# Fitting a minibinder to a helix and a strand edge

The site on this target, a DUF4258 domain-containing protein from Aeromonas, poses a mixed chemical problem. A helix presents hydrophobic side chains among charged ones, while the strand beside it offers backbone groups for hydrogen bonding. The 67-residue minibinder has to meet both at once, using its first helix and second strand. The structures here are computed rather than measured, so every effect on binding is a prediction.

Target sequence: MKMELSDKVRLAEQVSRQMARSQCRVLSAKLGFASPMLEVDKPPPGLRDKAFEIKEIIGSQVNMAYVANVDGCRVIWRTISLNKQ

Starting binder: NRIKIVAYDPGMTVPKMLKILRKIILDLKKQGVDLDNADMSFLDDGERVTFSIKTDQVEVEVIVLLN

Predicted starting complex, target first:
């Protein structure tokens, strides 16, 4: 069954507050997907070990993106590699 | 049409804006308003918190300045 907009907003609000309580700033929220997607400024406690790792190559810079599921909401954070390639 | 609202609130965050929207959506659903086609996004760039709603007929942007 498709998640209704009100359910996505409720879930995004709940998870975004959880992120804020964990000292993570919520940089964006997008509700157009099947599940809400939140981007945060740093890894939330306890989620790094549960996250999917995606390598991003932007020009000569290699960055890692991490995606974790929190109660049906996708939480994403990125790190900037200090070493090229 | 496009609607743009600008406000100042140095304490505004994406979670707070989501909480406000959640209350508004619940009220509109009680009144029978259908929002199924709305595409919504929130952005905090450190200078402002922006909320955008886009539909086929209208675009609304709310900008809350943090400084």

All substitutions are in the binder. Each step is made on the template, meaning the best design so far, and compared with it.

## Step 1: V14F/D44Q

Assuming the binder acquires V14F/D44Q, the complex is predicted to be far less stable. In the template, binder Val14 rests against target Val26, while binder Asp44 forms a salt bridge with target Arg25 and a backbone hydrogen bond with target Leu27. The variant yields no reliable bound structure. Crowding by phenylalanine and loss of the negative charge are both plausible causes.

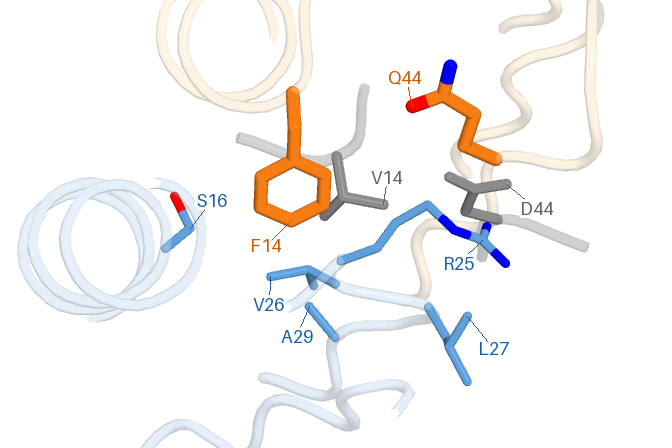
V14F/D44Q, with old side chains in gray, new ones in orange, and target residues including Arg25, Val26 and Leu27 in blue. These views use one predicted model apiece and draw its polar contacts as dashes; the text follows the consensus of the predictions, so the two can differ.

## Step 2: R22L/F42I

When it comes to R22L/F42I, predicted binding gets much better. Arg22 on the binder helix makes a salt bridge with target Glu13 but sits close to the positive target Arg10. Leucine removes both charge interactions, keeps the packing against target Val9 and Arg10, and adds Ser6.

On the binder strand, Ile42 keeps the backbone hydrogen bond to target Ala29 but gives up phenylalanine's packing against target Ala29 and Leu31. Binder Leu18 now reaches that alanine. Less repulsion and an easier fit may both contribute, and the pair enters the template.

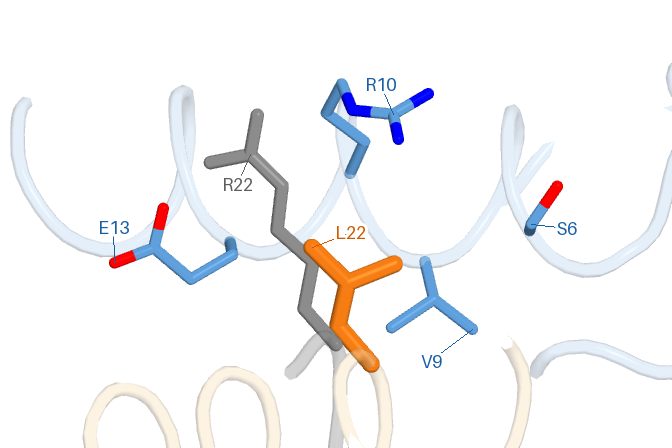
R22L beside target Ser6, Val9, Arg10 and Glu13.

## Step 3: L43F/D44A

For the L43F/D44A variant, the computed verdict is an impaired binder. Binder position 43 only grazes target Leu27 and Ser28 with either side chain. Next along the strand, Ala44 retains the backbone bond to target Leu27 but loses the packing there and the salt bridge to target Arg25. That makes D44A the likelier cause, though the pair does not isolate it.

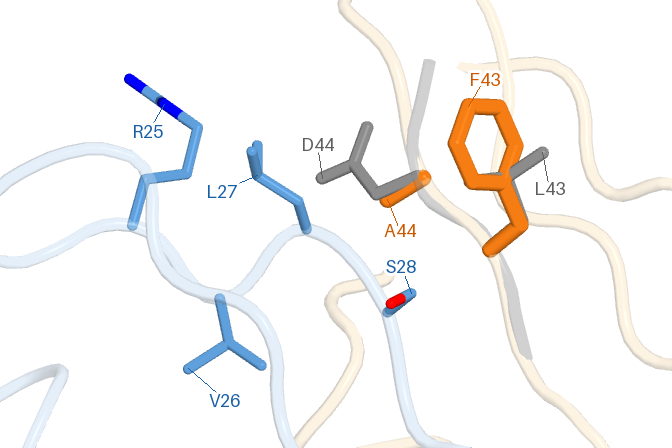
L43F/D44A with target Arg25, Val26, Leu27 and Ser28.

## Step 4: G46P

For G46P, the predicted call is far worse. Gly46 lies in a binder loop with only marginal contact to target Arg25, and the proline variant cannot be placed on the target with confidence. Direct contacts do not explain this. Proline restricts the backbone and lacks an amide hydrogen, so it may distort the loop just beyond binder Asp44.

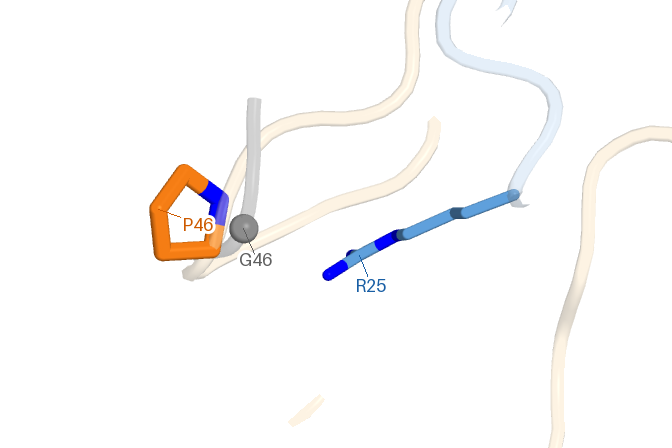
G46P near target Arg25.

## Step 5: I25Q/M40Q

It seems that I25Q/M40Q, placed in the template, is strongly unfavorable to predicted binding. Ile25 on the binder helix covers target Leu5, Ser6 and Val9, whereas glutamine reaches only Leu5. On the binder strand, Gln40 keeps methionine's contacts with target Leu5 and Leu31, but neighboring Ser41 stops packing against target Lys30. Putting polar amides against these leucines probably costs hydration without repaying it in new hydrogen bonds.

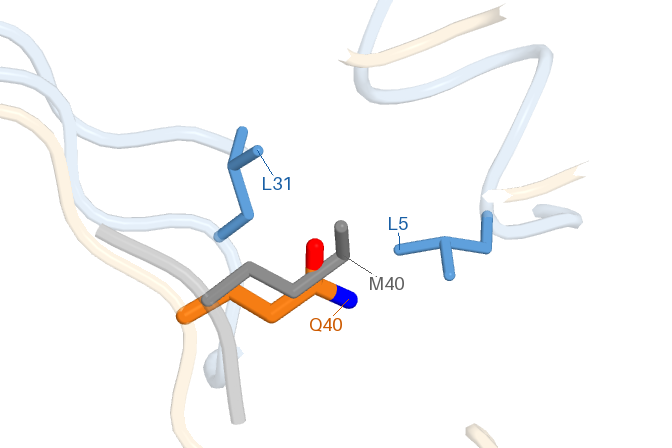
M40Q with target Leu5 and Leu31.

## Step 6: L18H/L22I

The computed affinity of L18H/L22I declines sharply relative to the template. Both binder leucines face the target helix, with Leu18 against target Ala12 and Glu13, and Leu22 against target Ser6, Val9 and Arg10. No dependable model of the variant complex emerges. Histidine adds polarity and isoleucine branches close to the helical backbone, so either could upset the fit.

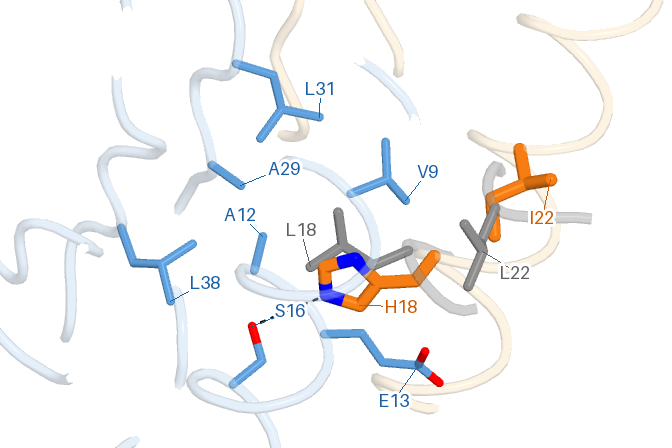
L18H/L22I with target residues including Val9, Ala12, Glu13 and Ala29.

## Step 7: I25V/M40A

If the binder takes on I25V/M40A, the complex is expected to be more stable. Binder Val25 still meets target Leu5 and Ser6 but no longer Val9. Binder Ala40 lets go of target Leu5 while keeping its packing and backbone bond with target Leu31. Lost contacts do not explain a gain, but smaller nonpolar side chains may let helix and strand settle with less strain. Both substitutions are carried forward.

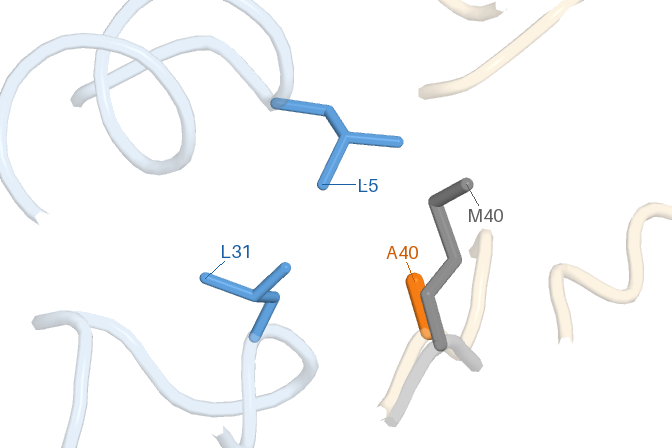
M40A with target Leu5 and Leu31.

## Step 8: D39E/S41F

With D39E/S41F, modelled binding stays about where it was. On the binder strand, Asp39 only brushes target Gly32, and glutamate finds no lasting partner. Binder Phe41 lies against target Lys30, which serine hardly reaches. The added contact brings no evident net benefit, and the template is unchanged.

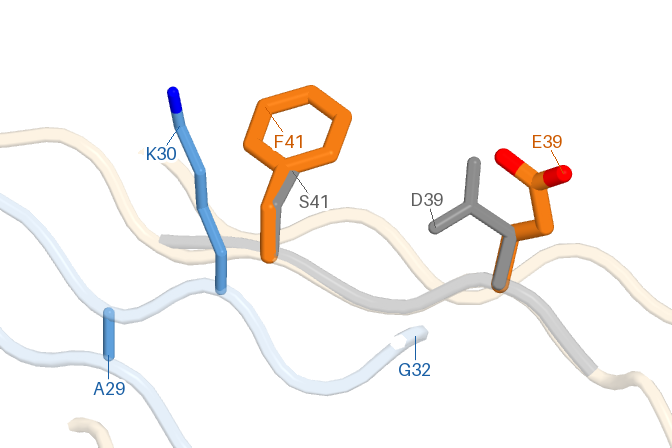
D39E/S41F alongside target Ala29, Lys30 and Gly32.

## Step 9: L18M/L21Y

The predicted verdict on L18M/L21Y is a severely impaired binder. On the binder helix, Met18 holds target Ala12 and Glu13 but loses Ala29, and position 21 switches from target Val9 to Leu31 on becoming tyrosine. Elsewhere, binder Ala40 gains target Leu5 and binder Pro15 loses target Val26. These scattered changes suggest that the binder shifts, perhaps to accommodate the ring, although methionine may share the blame.

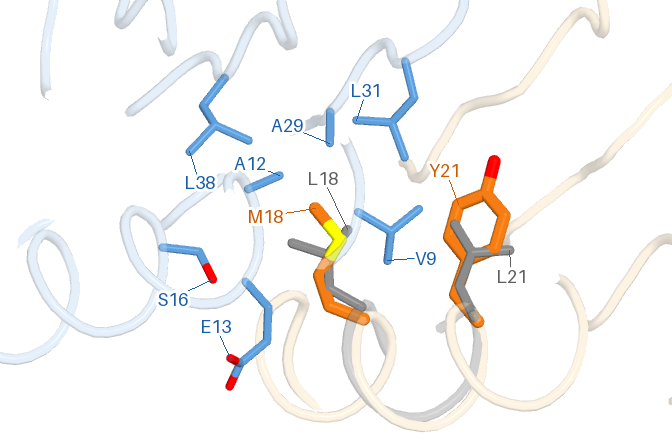
L18M/L21Y with target residues including Val9, Ala12, Ala29 and Leu31.

## Step 10: K19W/L66Y

For K19W/L66Y, the computed call is no real difference. Trp19 on the binder helix leans on target Glu13 just as lysine does. In a binder loop, Tyr66 makes a hydrogen bond to target Arg25, which leucine scarcely contacts. Such a bond may be worth little where water competes for it. Neither substitution is kept.

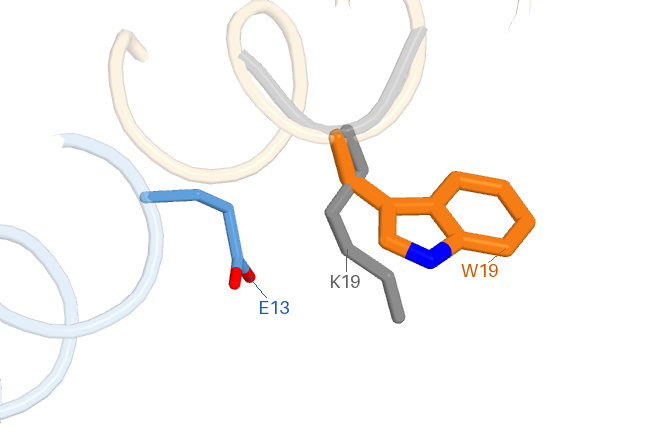
K19W beside target Glu13.

## Step 11: L18I

Placed in the template, L18I appears unfavorable to predicted binding. Binder Ile18 touches the same target residues as leucine (Ala12, Glu13 and Ala29), and binder Val14 even gains target Leu27, so the contacts do not account for the decline. Because the two side chains are isomers, the likely issue is shape or isoleucine's lower preference for a helix.

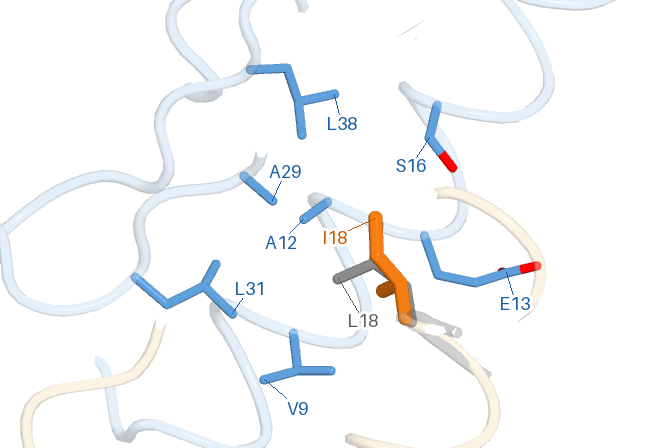
L18I with target residues including Ala12, Glu13 and Ala29.

## Step 12: P15N/D44M

In the models, the affinity of P15N/D44M falls below the template's. Pro15, early in the binder helix, sits against target Ser16 and Val26. Asparagine gives up Val26 but hydrogen bonds to that serine, including its backbone. Binder Met44 keeps the backbone bond to target Leu27 while losing the packing there and the salt bridge to target Arg25. The new polar bonds apparently fail to offset these losses.

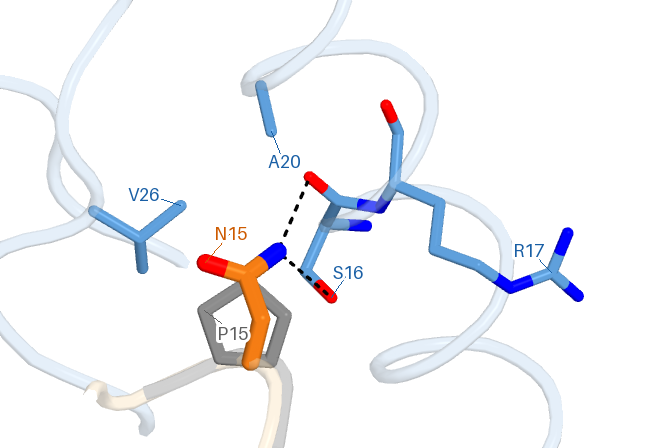
P15N with target Ser16, Arg17, Ala20 and Val26.

## Step 13: L21Y/D44V

Should the binder acquire L21Y/D44V, the modelled complex becomes much less stable. Binder Tyr21 again trades target Val9 for Leu31, while binder Pro15 loses target Val26 and binder Leu18 loses target Ala29. The resemblance to step 9 suggests that tyrosine drives the rearrangement. Binder Val44 preserves both packing and backbone bonding with target Leu27 but cannot form the salt bridge to target Arg25, which may add to the cost.

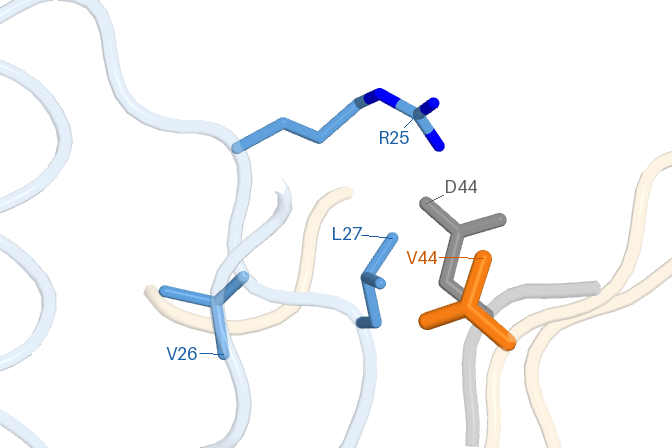
D44V with target Arg25, Val26 and Leu27.

## Step 14: V25Y/L26D

As for V25Y/L26D, predicted binding gets worse. Binder Tyr25 contacts target Leu5 and Ser6 as valine does, gaining no partner for its bulk. Binder Leu26 skims target Ser6 and Arg10, and aspartate makes no persistent contact despite that nearby positive charge. Binder Leu22 also loses target Ser6. The ring may displace the helix, or aspartate may destabilize it.

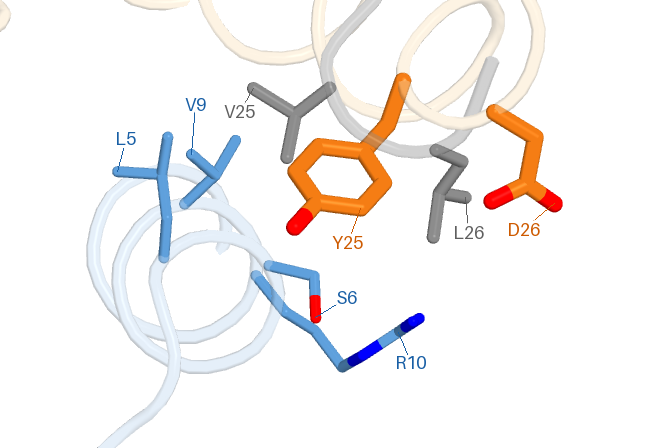
V25Y/L26D with target Leu5, Ser6, Val9 and Arg10.

## Step 15: L21A

The modelled verdict on L21A is an improved binder. Binder Leu21 presses against target Val9, which alanine only just reaches, and binder Leu18 loses target Ala29. The contacts alone do not explain the gain. A small, helix-favoring residue may relieve crowding here, which would also fit the poor results of both Tyr21 variants. L21A joins the template.

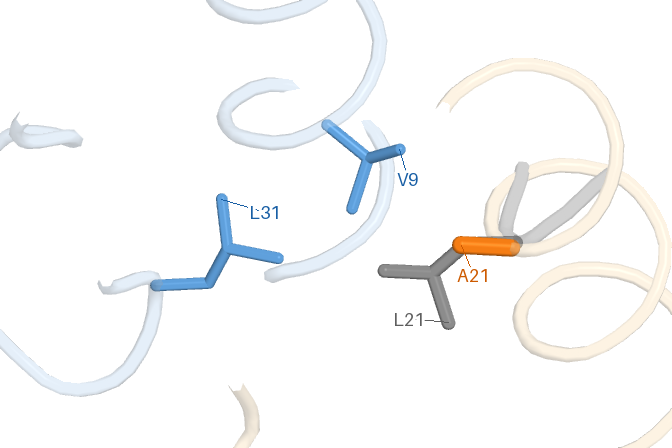
L21A with target Val9 and Leu31.

## Step 16: P15T

The computed affinity of P15T is on par with the template. Binder Thr15 exchanges proline's packing against target Ser16 and Val26 for a hydrogen bond to that serine and contact with target Arg17. The trade looks roughly even, and proline stays.

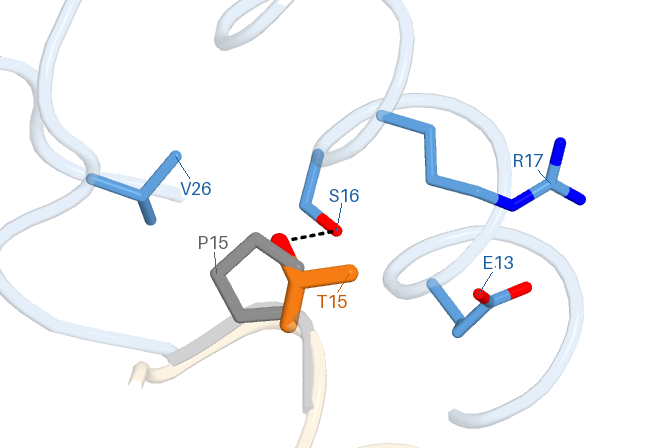
P15T with target Glu13, Ser16, Arg17 and Val26.

## What this target wants from a binder

The best design overall is the one from step 15. It carries L21A/R22L/I25V/M40A/F42I and is predicted to bind far better than the start, with a confidently modelled interface.

Final binder: NRIKIVAYDPGMTVPKMLKIALKIVLDLKKQGVDLDNADASILDDGERVTFSIKTDQVEVEVIVLLN

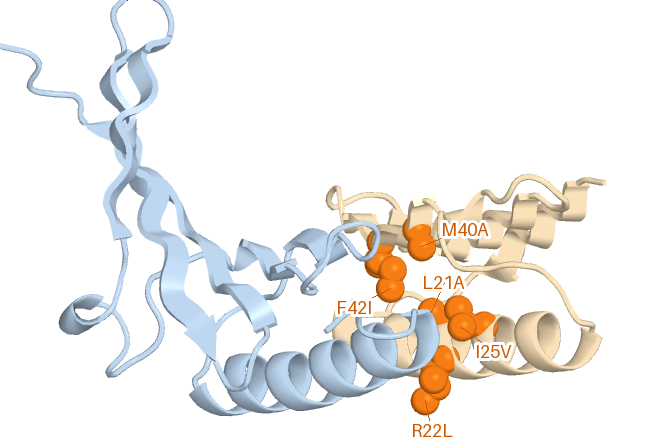
The whole final complex, with the target pale blue, the binder pale orange, and side chains that differ from the start as orange spheres.

Along the binder helix, the predictions favor modest aliphatic side chains: Leu18 against target Ala12 and Glu13, Leu22 against target Ser6, Val9 and Arg10, and Val25 against target Leu5 and Ser6. Single substitutions favor leucine over isoleucine at 18 and alanine over leucine at 21. Binder Val14 and Pro15 cover target Val26, although threonine does about as well at 15 through other contacts.

Along the strand, binder Ala40, Ile42 and Asp44 make backbone hydrogen bonds with target Leu31, Ala29 and Leu27, respectively. The models favor compact nonpolar residues at 40 and 42, and aspartate at 44 to pair with target Arg25. These preferences, like those at 22 and 25, rest on paired substitutions. Around the edge, binder Lys29 forms a salt bridge with target Glu4, and binder Lys19, Leu35 and Asp36 contact target Glu13, Leu5 and Lys2, respectively.

The predictions argue against proline at binder position 46 and, less directly, against aromatic bulk at 14, 21 or 25, polar side chains at 18, 25 or 40, arginine at 22, and loss of the charge at 44. They favor keeping the strand paired and the side chains compact over simply adding contacts.